Residue replacements in a nanobody against a Selenomonas helix-turn-helix protein

The target is a DNA-binding helix-turn-helix protein from Selenomonas: MLNIERGEGEVRETKKKTNLLVARVASGKTQRQVAQEAQINERVYQNYEYDENEPRIRTAIRIADALGVKDVRSLWGGNPVRA

The starting nanobody, numbered sequentially along the chain, is: DVQLVESGGGLVQAGGSLRLSCAASGFTLSGAIMYWGRQAPGKGREWVSGIAVRNNVAAYASSVKGRFTISRDNAKNTLYLQMNNLKPEDTALYYCVKMVESYDGSESPEEDSYYWGQGTQVTVSS

Co-folded model of the target and the binder:
């Protein structure tokens, strides 16, 4: 993965695998499918996956429902307790 | 080499329970994204449940949510599917699936982005 210090139009190093992203991968759905089911714009949804924005609570619930995730805290809650 | 060996299938009456196991080798379960899939006779493959093990994040198809629970035992390198309140429409070949480690979350992984087990048969009688 390429890492570049701050710059527009360059490859960014900051893409991380948020809990939302991994939950969507675990659900077997595309970003478009989840956005459609959660009734939001696909680009807005992508920003949530990249941790660039946070959804309001009702949107977060719709996303969790679209993913089949039981607990919204697994997506935007505190960090998991270390085993 | 990655190997996935499913067990725990069988014949059960509607309303009953089964627990499926998937013994994994060739990789460490704790860092994997794993799935259970199923295929009923004459139908296409259906995703049932998935788990991102490191993140402890589980997801379920709407048809099984509330009835099935995906879990794992990292020490035994084994994935589980607890199936409760089984219905005749749950009859299928159930298989364990591992996502390849290089998957980067792109829109739609190709068919060869997964390792598949051979499956264990679940038959639910009325």
């Amino acid at each position: 993965m390429l890492n570049i210090e701050r710059g527009e139009g360059e490859v960014r190093e900051t893409k991380k695998k948020t809990n939302l992203l991994v939950a969507r991968v675990a659900s077997g759905k595309t970003q478009r499918q989840v956005a459609q089911e959660a009734q939001i714009n696909e680009r807005v949804y992508q920003n949530y996956e990249y941790d660039e924005n946070e959804p309001r609570i009702r949107t977060a619930i719709r996303i969790a429902d679209a993913l089949g995730v039981k607990d919204v805290r697994s997506l935007w809650g505190g960090n998991p307790v270390r085993a | 080499d990655v190997q996935l060996v499913e067990s725990g299938g069988g014949l059960v009456q509607a309303g009953g329970s089964l627990r499926l196991s998937c013994a994994a080798s060739g990789f460490t379960l704790s860092g994997a994204i794993m799935y259970w899939g199923r295929q009923a006779p004459g139908k296409g493959r259906e995703w049932v449940s998935g788990i991102a093990v490191r993140n402890n994040v589980a997801a379920y198809a709407s048809s099984v949510k509330g009835r099935f629970t995906i879990s794992r035992d990292n020490a035994k390198n084994t994935l589980y599917l607890q199936m409760n309140n089984l219905k005749p429409e749950d009859t299928a070949l159930y298989y364990c699936v591992k996502m390849v480690e290089s998957y980067d979350g792109s829109e739609s992984p190709e068919e060869d982005s997964y390792y598949w087990g051979q499956g264990t048969q679940v038959t639910v009688s009325s």

Every structure here is a prediction, and every verdict on binding is computed from the modelled interface rather than measured.

The first mutant, p.Ala52Asn in CDR2, is predicted to be deleterious. In the parent, the best design so far, Ala52 rests against target Val22, whereas the mutant cannot be placed reliably. A larger, polar amide probably suits that hydrophobic contact less well than a methyl group.

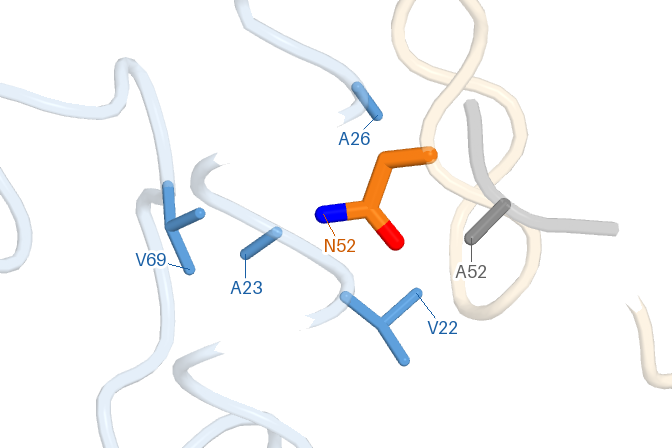
Binder p.Ala52Asn near target Val22, Ala23 and Ala26, with the old side chain gray, the new one orange and target residues blue. In every panel, a dashed line is a polar contact in that particular model; the discussion ignores those that don't recur across predictions.

Combining p.Ile33Met in CDR1 with p.Ser106Glu in CDR3 is predicted to be deleterious. Ile33 lies against target Val25 and Ala26, while Ser106 only grazes target Arg24. The mutant has no dependable binding mode, and the effect of a flexible methionine cannot be separated from that of the added charge.

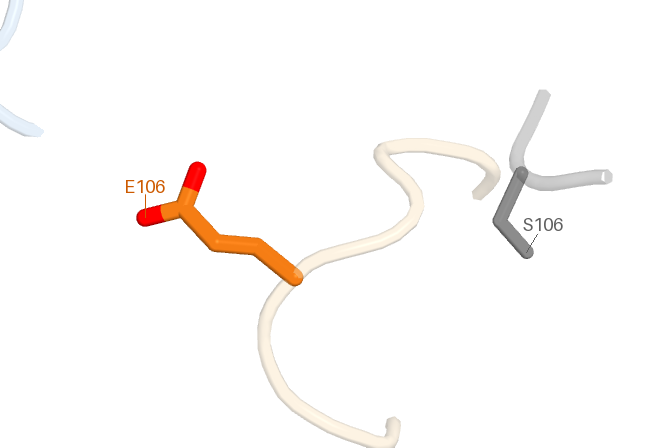
Binder p.Ser106Glu on the parent's pose, with no target residue close enough to draw.

The CDR2 replacement p.Gly50Tyr is predicted to be deleterious. Gly50 just reaches target Ala26, and with tyrosine the docking becomes uncertain. There may be no room for an aromatic ring so near the target helix.

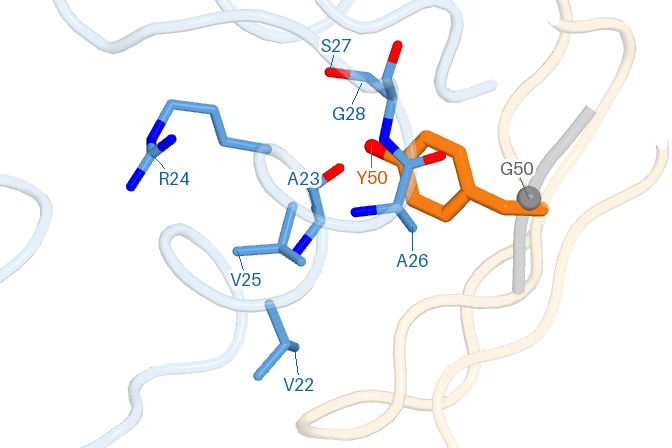
Binder p.Gly50Tyr on the parent's pose, facing target Val22 through Gly28.

In CDR3, p.Glu107Ser is predicted to be deleterious. Glu107 sits near target Glu42, so removing its charge might have relieved repulsion, yet no convincing complex emerges. The parent's contacts do not explain this.

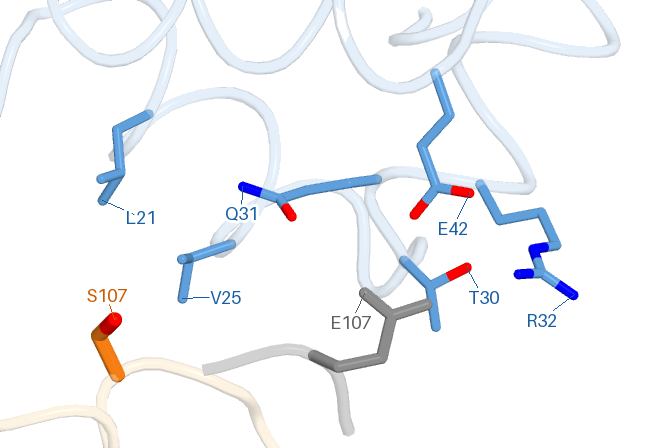
Binder p.Glu107Ser on the parent's pose, near target Leu21, Arg32 and Glu42.

A mutant with p.Tyr35Val in CDR1 and p.Glu107Leu is predicted to be deleterious. Tyr35 covers target Val25 and Ala26 and hydrogen-bonds to the Val25 backbone, which a valine side chain cannot do. That loss may underlie the uncertain placement, but Glu107, beside target Glu42, has already proved sensitive on its own.

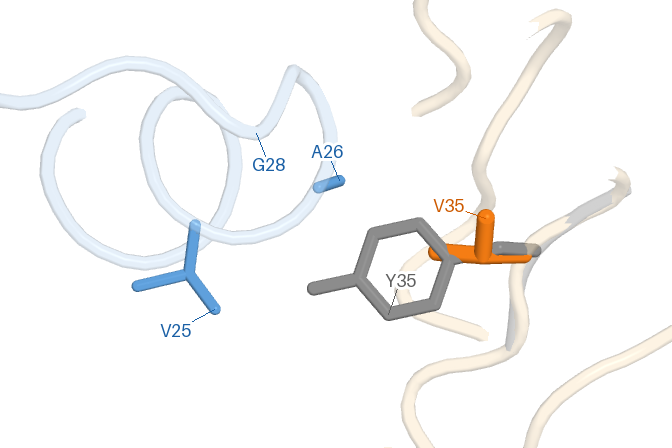
Binder p.Tyr35Val on the parent's pose, beside target Val25, Ala26 and Gly28.

Together, the CDR2 replacements p.Asn55Gly and p.Ala58Tyr are predicted to be deleterious. Asn55 hydrogen-bonds to target Asn19 and touches Val22, while Ala58 skims target Gly68 and Val69. Either removing the amide or adding the ring could account for the poorly defined complex. The starting design remains the parent.

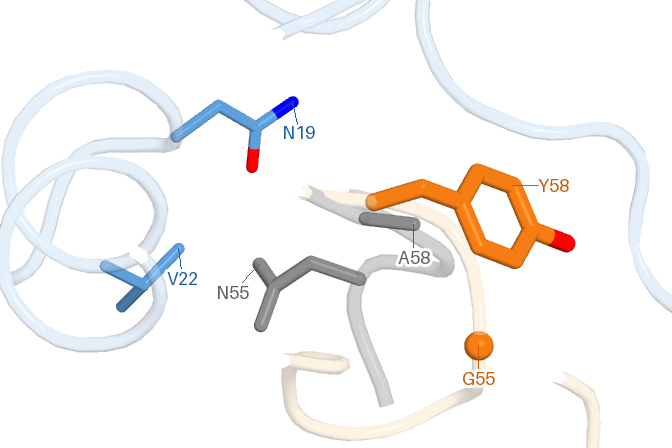
Binder p.Asn55Gly and p.Ala58Tyr on the parent's pose, with target Asn19 and Val22.

Pairing p.Val57Ile in CDR2 with p.Gly105Gln in CDR3 is predicted to be beneficial, and both are carried forward. Val57 meets target Ala23, and isoleucine, one carbon larger, also reaches Asn19 and Val22, plausibly covering the helix better. Position 105 gives up its backbone hydrogen bond to target Arg24, and the glutamine only brushes target Lys17.

The nanobody also shifts. Its Tyr60 now meets target Lys70, its Lys65 forms a salt bridge with target Asp65, and its Glu107 lies against target Leu21. In exchange, Tyr35 and Tyr103 stop packing against target Val25, and Asn55 loses its bond to target Asn19. Neither replacement can be credited alone.

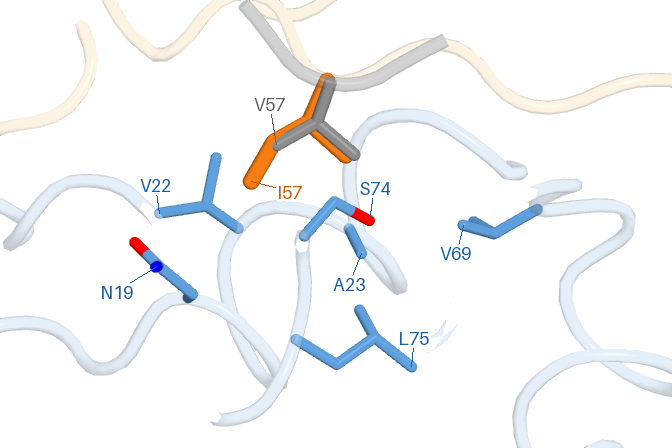
Binder p.Val57Ile among target Asn19, Val22, Ala23 and Val69.

The mutant carrying p.Ile33Asn and, in CDR3, p.Tyr103Glu is predicted to be strongly deleterious. In the parent, Ile33 contacts target Val25 and the Tyr103 backbone hydrogen-bonds to target Lys17. The mutant finds no reliable orientation. Making both side chains more polar may cost hydrophobic contact or unsettle the loop.

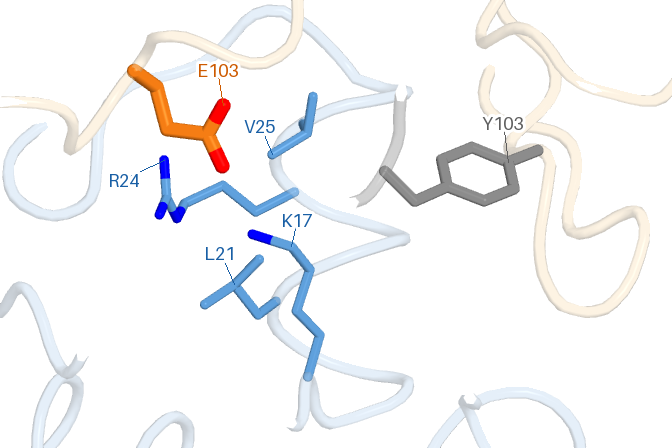
Binder p.Tyr103Glu on the parent's pose, near target Lys17, Leu21, Arg24 and Val25.

Within CDR3, p.Asp104Tyr with p.Glu111Gln is predicted to be beneficial, giving a new parent. Asp104 hardly reaches target Lys17, whereas Tyr104 makes a backbone hydrogen bond to it, and binder Ala59 gains contact with target Ala26. Position 111 has no persistent contact before or after. A better seated loop or the loss of negative charge could be responsible.

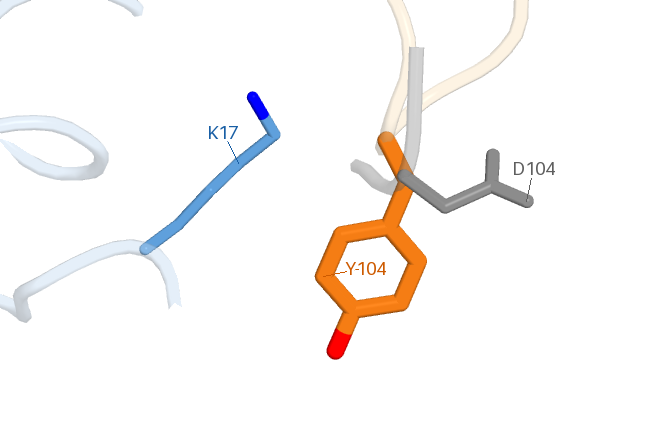
Binder p.Asp104Tyr beside target Lys17.

Introducing p.Ile33Asp alongside p.Ile51Leu in CDR2 is predicted to be strongly deleterious. Ile33 leans on target Val25, Ile51 scarcely meets target Ala26, and the mutant cannot be docked with confidence. A carboxylate beside valine is a likely liability, although position 33 has only been changed together with another.

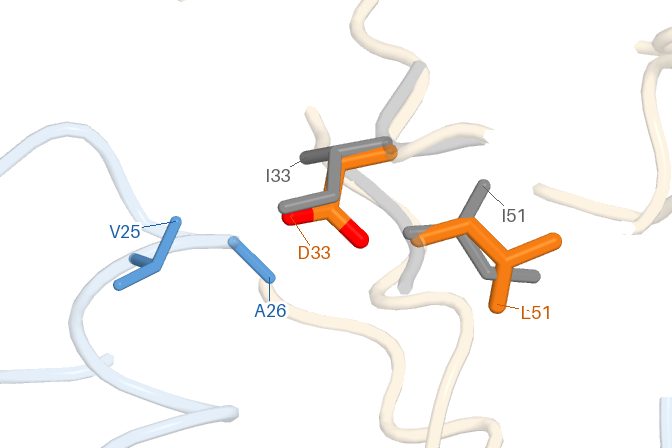
Binder p.Ile33Asp and p.Ile51Leu on the parent's pose, with target Val25 and Ala26.

The CDR3 charge reversal p.Glu110Lys is predicted to be deleterious. Glu110 rests on target Thr30, but lysine finds no lasting partner. The nanobody moves, and its Lys65 loses the salt bridge to target Asp65, suggesting that position 110 helps set the overall orientation.

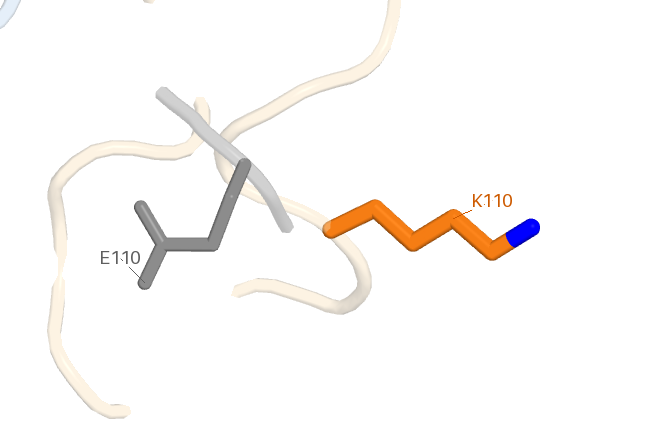
Binder p.Glu110Lys with the parent laid onto the mutant's pose, and no target residue close enough to draw.

In CDR2, p.Ala59Thr is predicted to be beneficial and joins the parent. Threonine keeps alanine's contacts with target Ala26 and Ser27, extends to Ala23 and hydrogen-bonds to the Ala26 backbone. Small target side chains probably leave the main chain accessible to a short, hydroxyl-bearing residue. The gain comes despite binder Ile33 losing contact with target Val25.

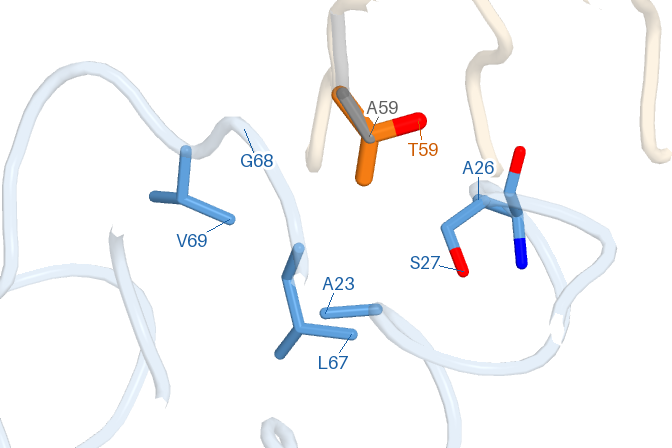
Binder p.Ala59Thr beside target Ala23, Ala26 and Ser27.

The CDR3 pair p.Ser106Tyr and p.Pro109Leu is predicted to be neutral, so the parent stands. Position 106 trades a glancing contact with target Val25 for one with Arg24. Pro109 sits against target Val25 and Gly28, while leucine only skims these and target Lys29 and Thr30. The extra bulk appears to buy nothing.

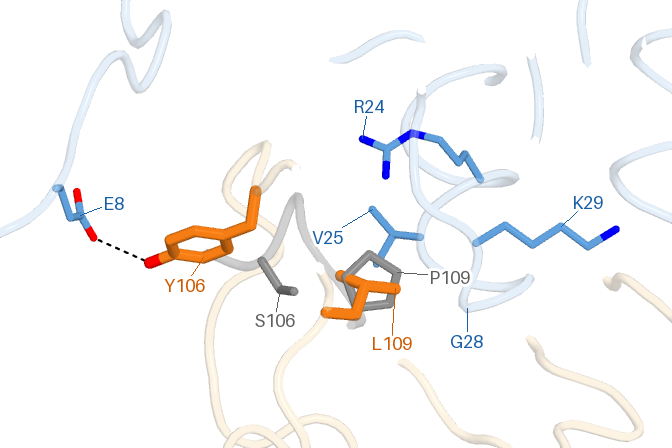
Binder p.Ser106Tyr and p.Pro109Leu near target Arg24, Val25, Gly28 and Lys29.

On its own, p.Pro109Leu is predicted to be neutral and is not kept. Its packing moves from target Val25 and Gly28 to Gly28 and Lys29, while binder Lys65 loses contact with target Lys70. One nonpolar contact seems about as useful as another here.

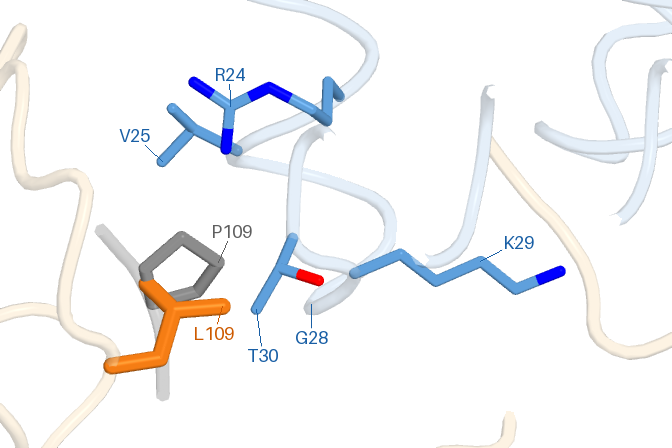
Binder p.Pro109Leu near target Val25, Gly28, Lys29 and Thr30.

The reversion p.Thr59Ala combined with p.Glu110Ser is predicted to be strongly deleterious. Alanine keeps only target Ser27, losing Ala23, Ala26 and the hydrogen bond, and serine does not hold target Thr30. The nanobody shifts, and restored contact between its Ile33 and target Val25 does not compensate. Given the earlier single replacements, both losses probably contribute.

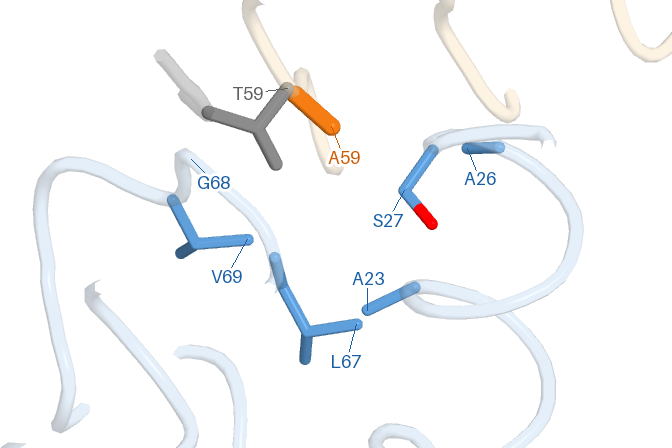
Binder p.Thr59Ala beside target Ala23, Ala26 and Ser27.

The CDR2 mutant p.Val53Glu is predicted to be strongly deleterious. Val53 has no regular target contact, and glutamate merely grazes target Lys17. Binder Asn55 regains its bond to target Asn19 but leaves Val22, and binder Lys65 leaves target Lys70. These changes hardly explain so large an effect, though valine may support the loop's shape.

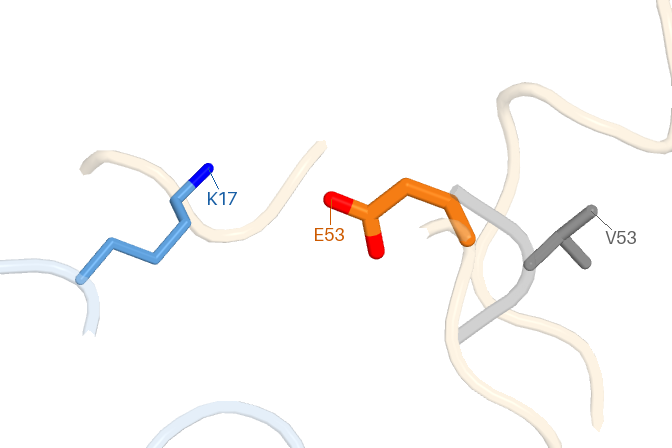
Binder p.Val53Glu near target Lys17.

The best design carries p.Val57Ile, p.Ala59Thr, p.Asp104Tyr, p.Gly105Gln and p.Glu111Gln. It has a confidently modelled interface and is predicted to be far better than the start: DVQLVESGGGLVQAGGSLRLSCAASGFTLSGAIMYWGRQAPGKGREWVSGIAVRNNIATYASSVKGRFTISRDNAKNTLYLQMNNLKPEDTALYYCVKMVESYYQSESPEQDSYYWGQGTQVTVSS

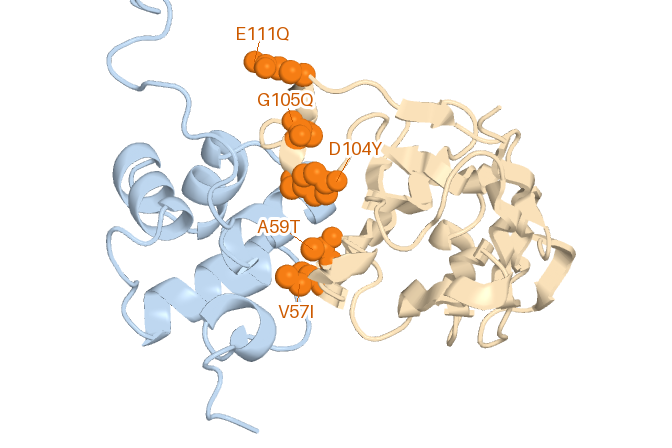
The final complex, with the target pale blue, the binder pale orange and the side chains that differ from the start as orange spheres.

The predictions favor a binder that covers the target helix from Asn19 to Ser27 with compact side chains. Threonine at binder position 59, which both packs and bonds to the backbone, has the clearest support. Isoleucine at 57 broadens the hydrophobic contact, though its benefit is not isolated. Binder Asn55 and Met99 meet target Val22 and Val25 respectively, and Tyr35 supplies a hydrogen bond to the target Val25 backbone.

Around this core, framework Trp47 lies on target Gly28, Tyr60 pairs its backbone with target Gly68, and Lys65 offers a positive charge to target Asp65. In CDR3, the predictions favor keeping glutamate at 107, which in the final model forms a salt bridge with target Lys17 and contacts Leu21 and Arg24, and at 110, against target Thr30. Binder Tyr104 also packs against target Lys17, while position 109 accepts proline or leucine.

The predictions disfavor a bulky ring at binder position 50, an amide at 52, an acid at 53, serine at 107 and lysine at 110. Paired replacements argue more tentatively for leaving Ile33, Tyr35, Asn55 and Tyr103 alone.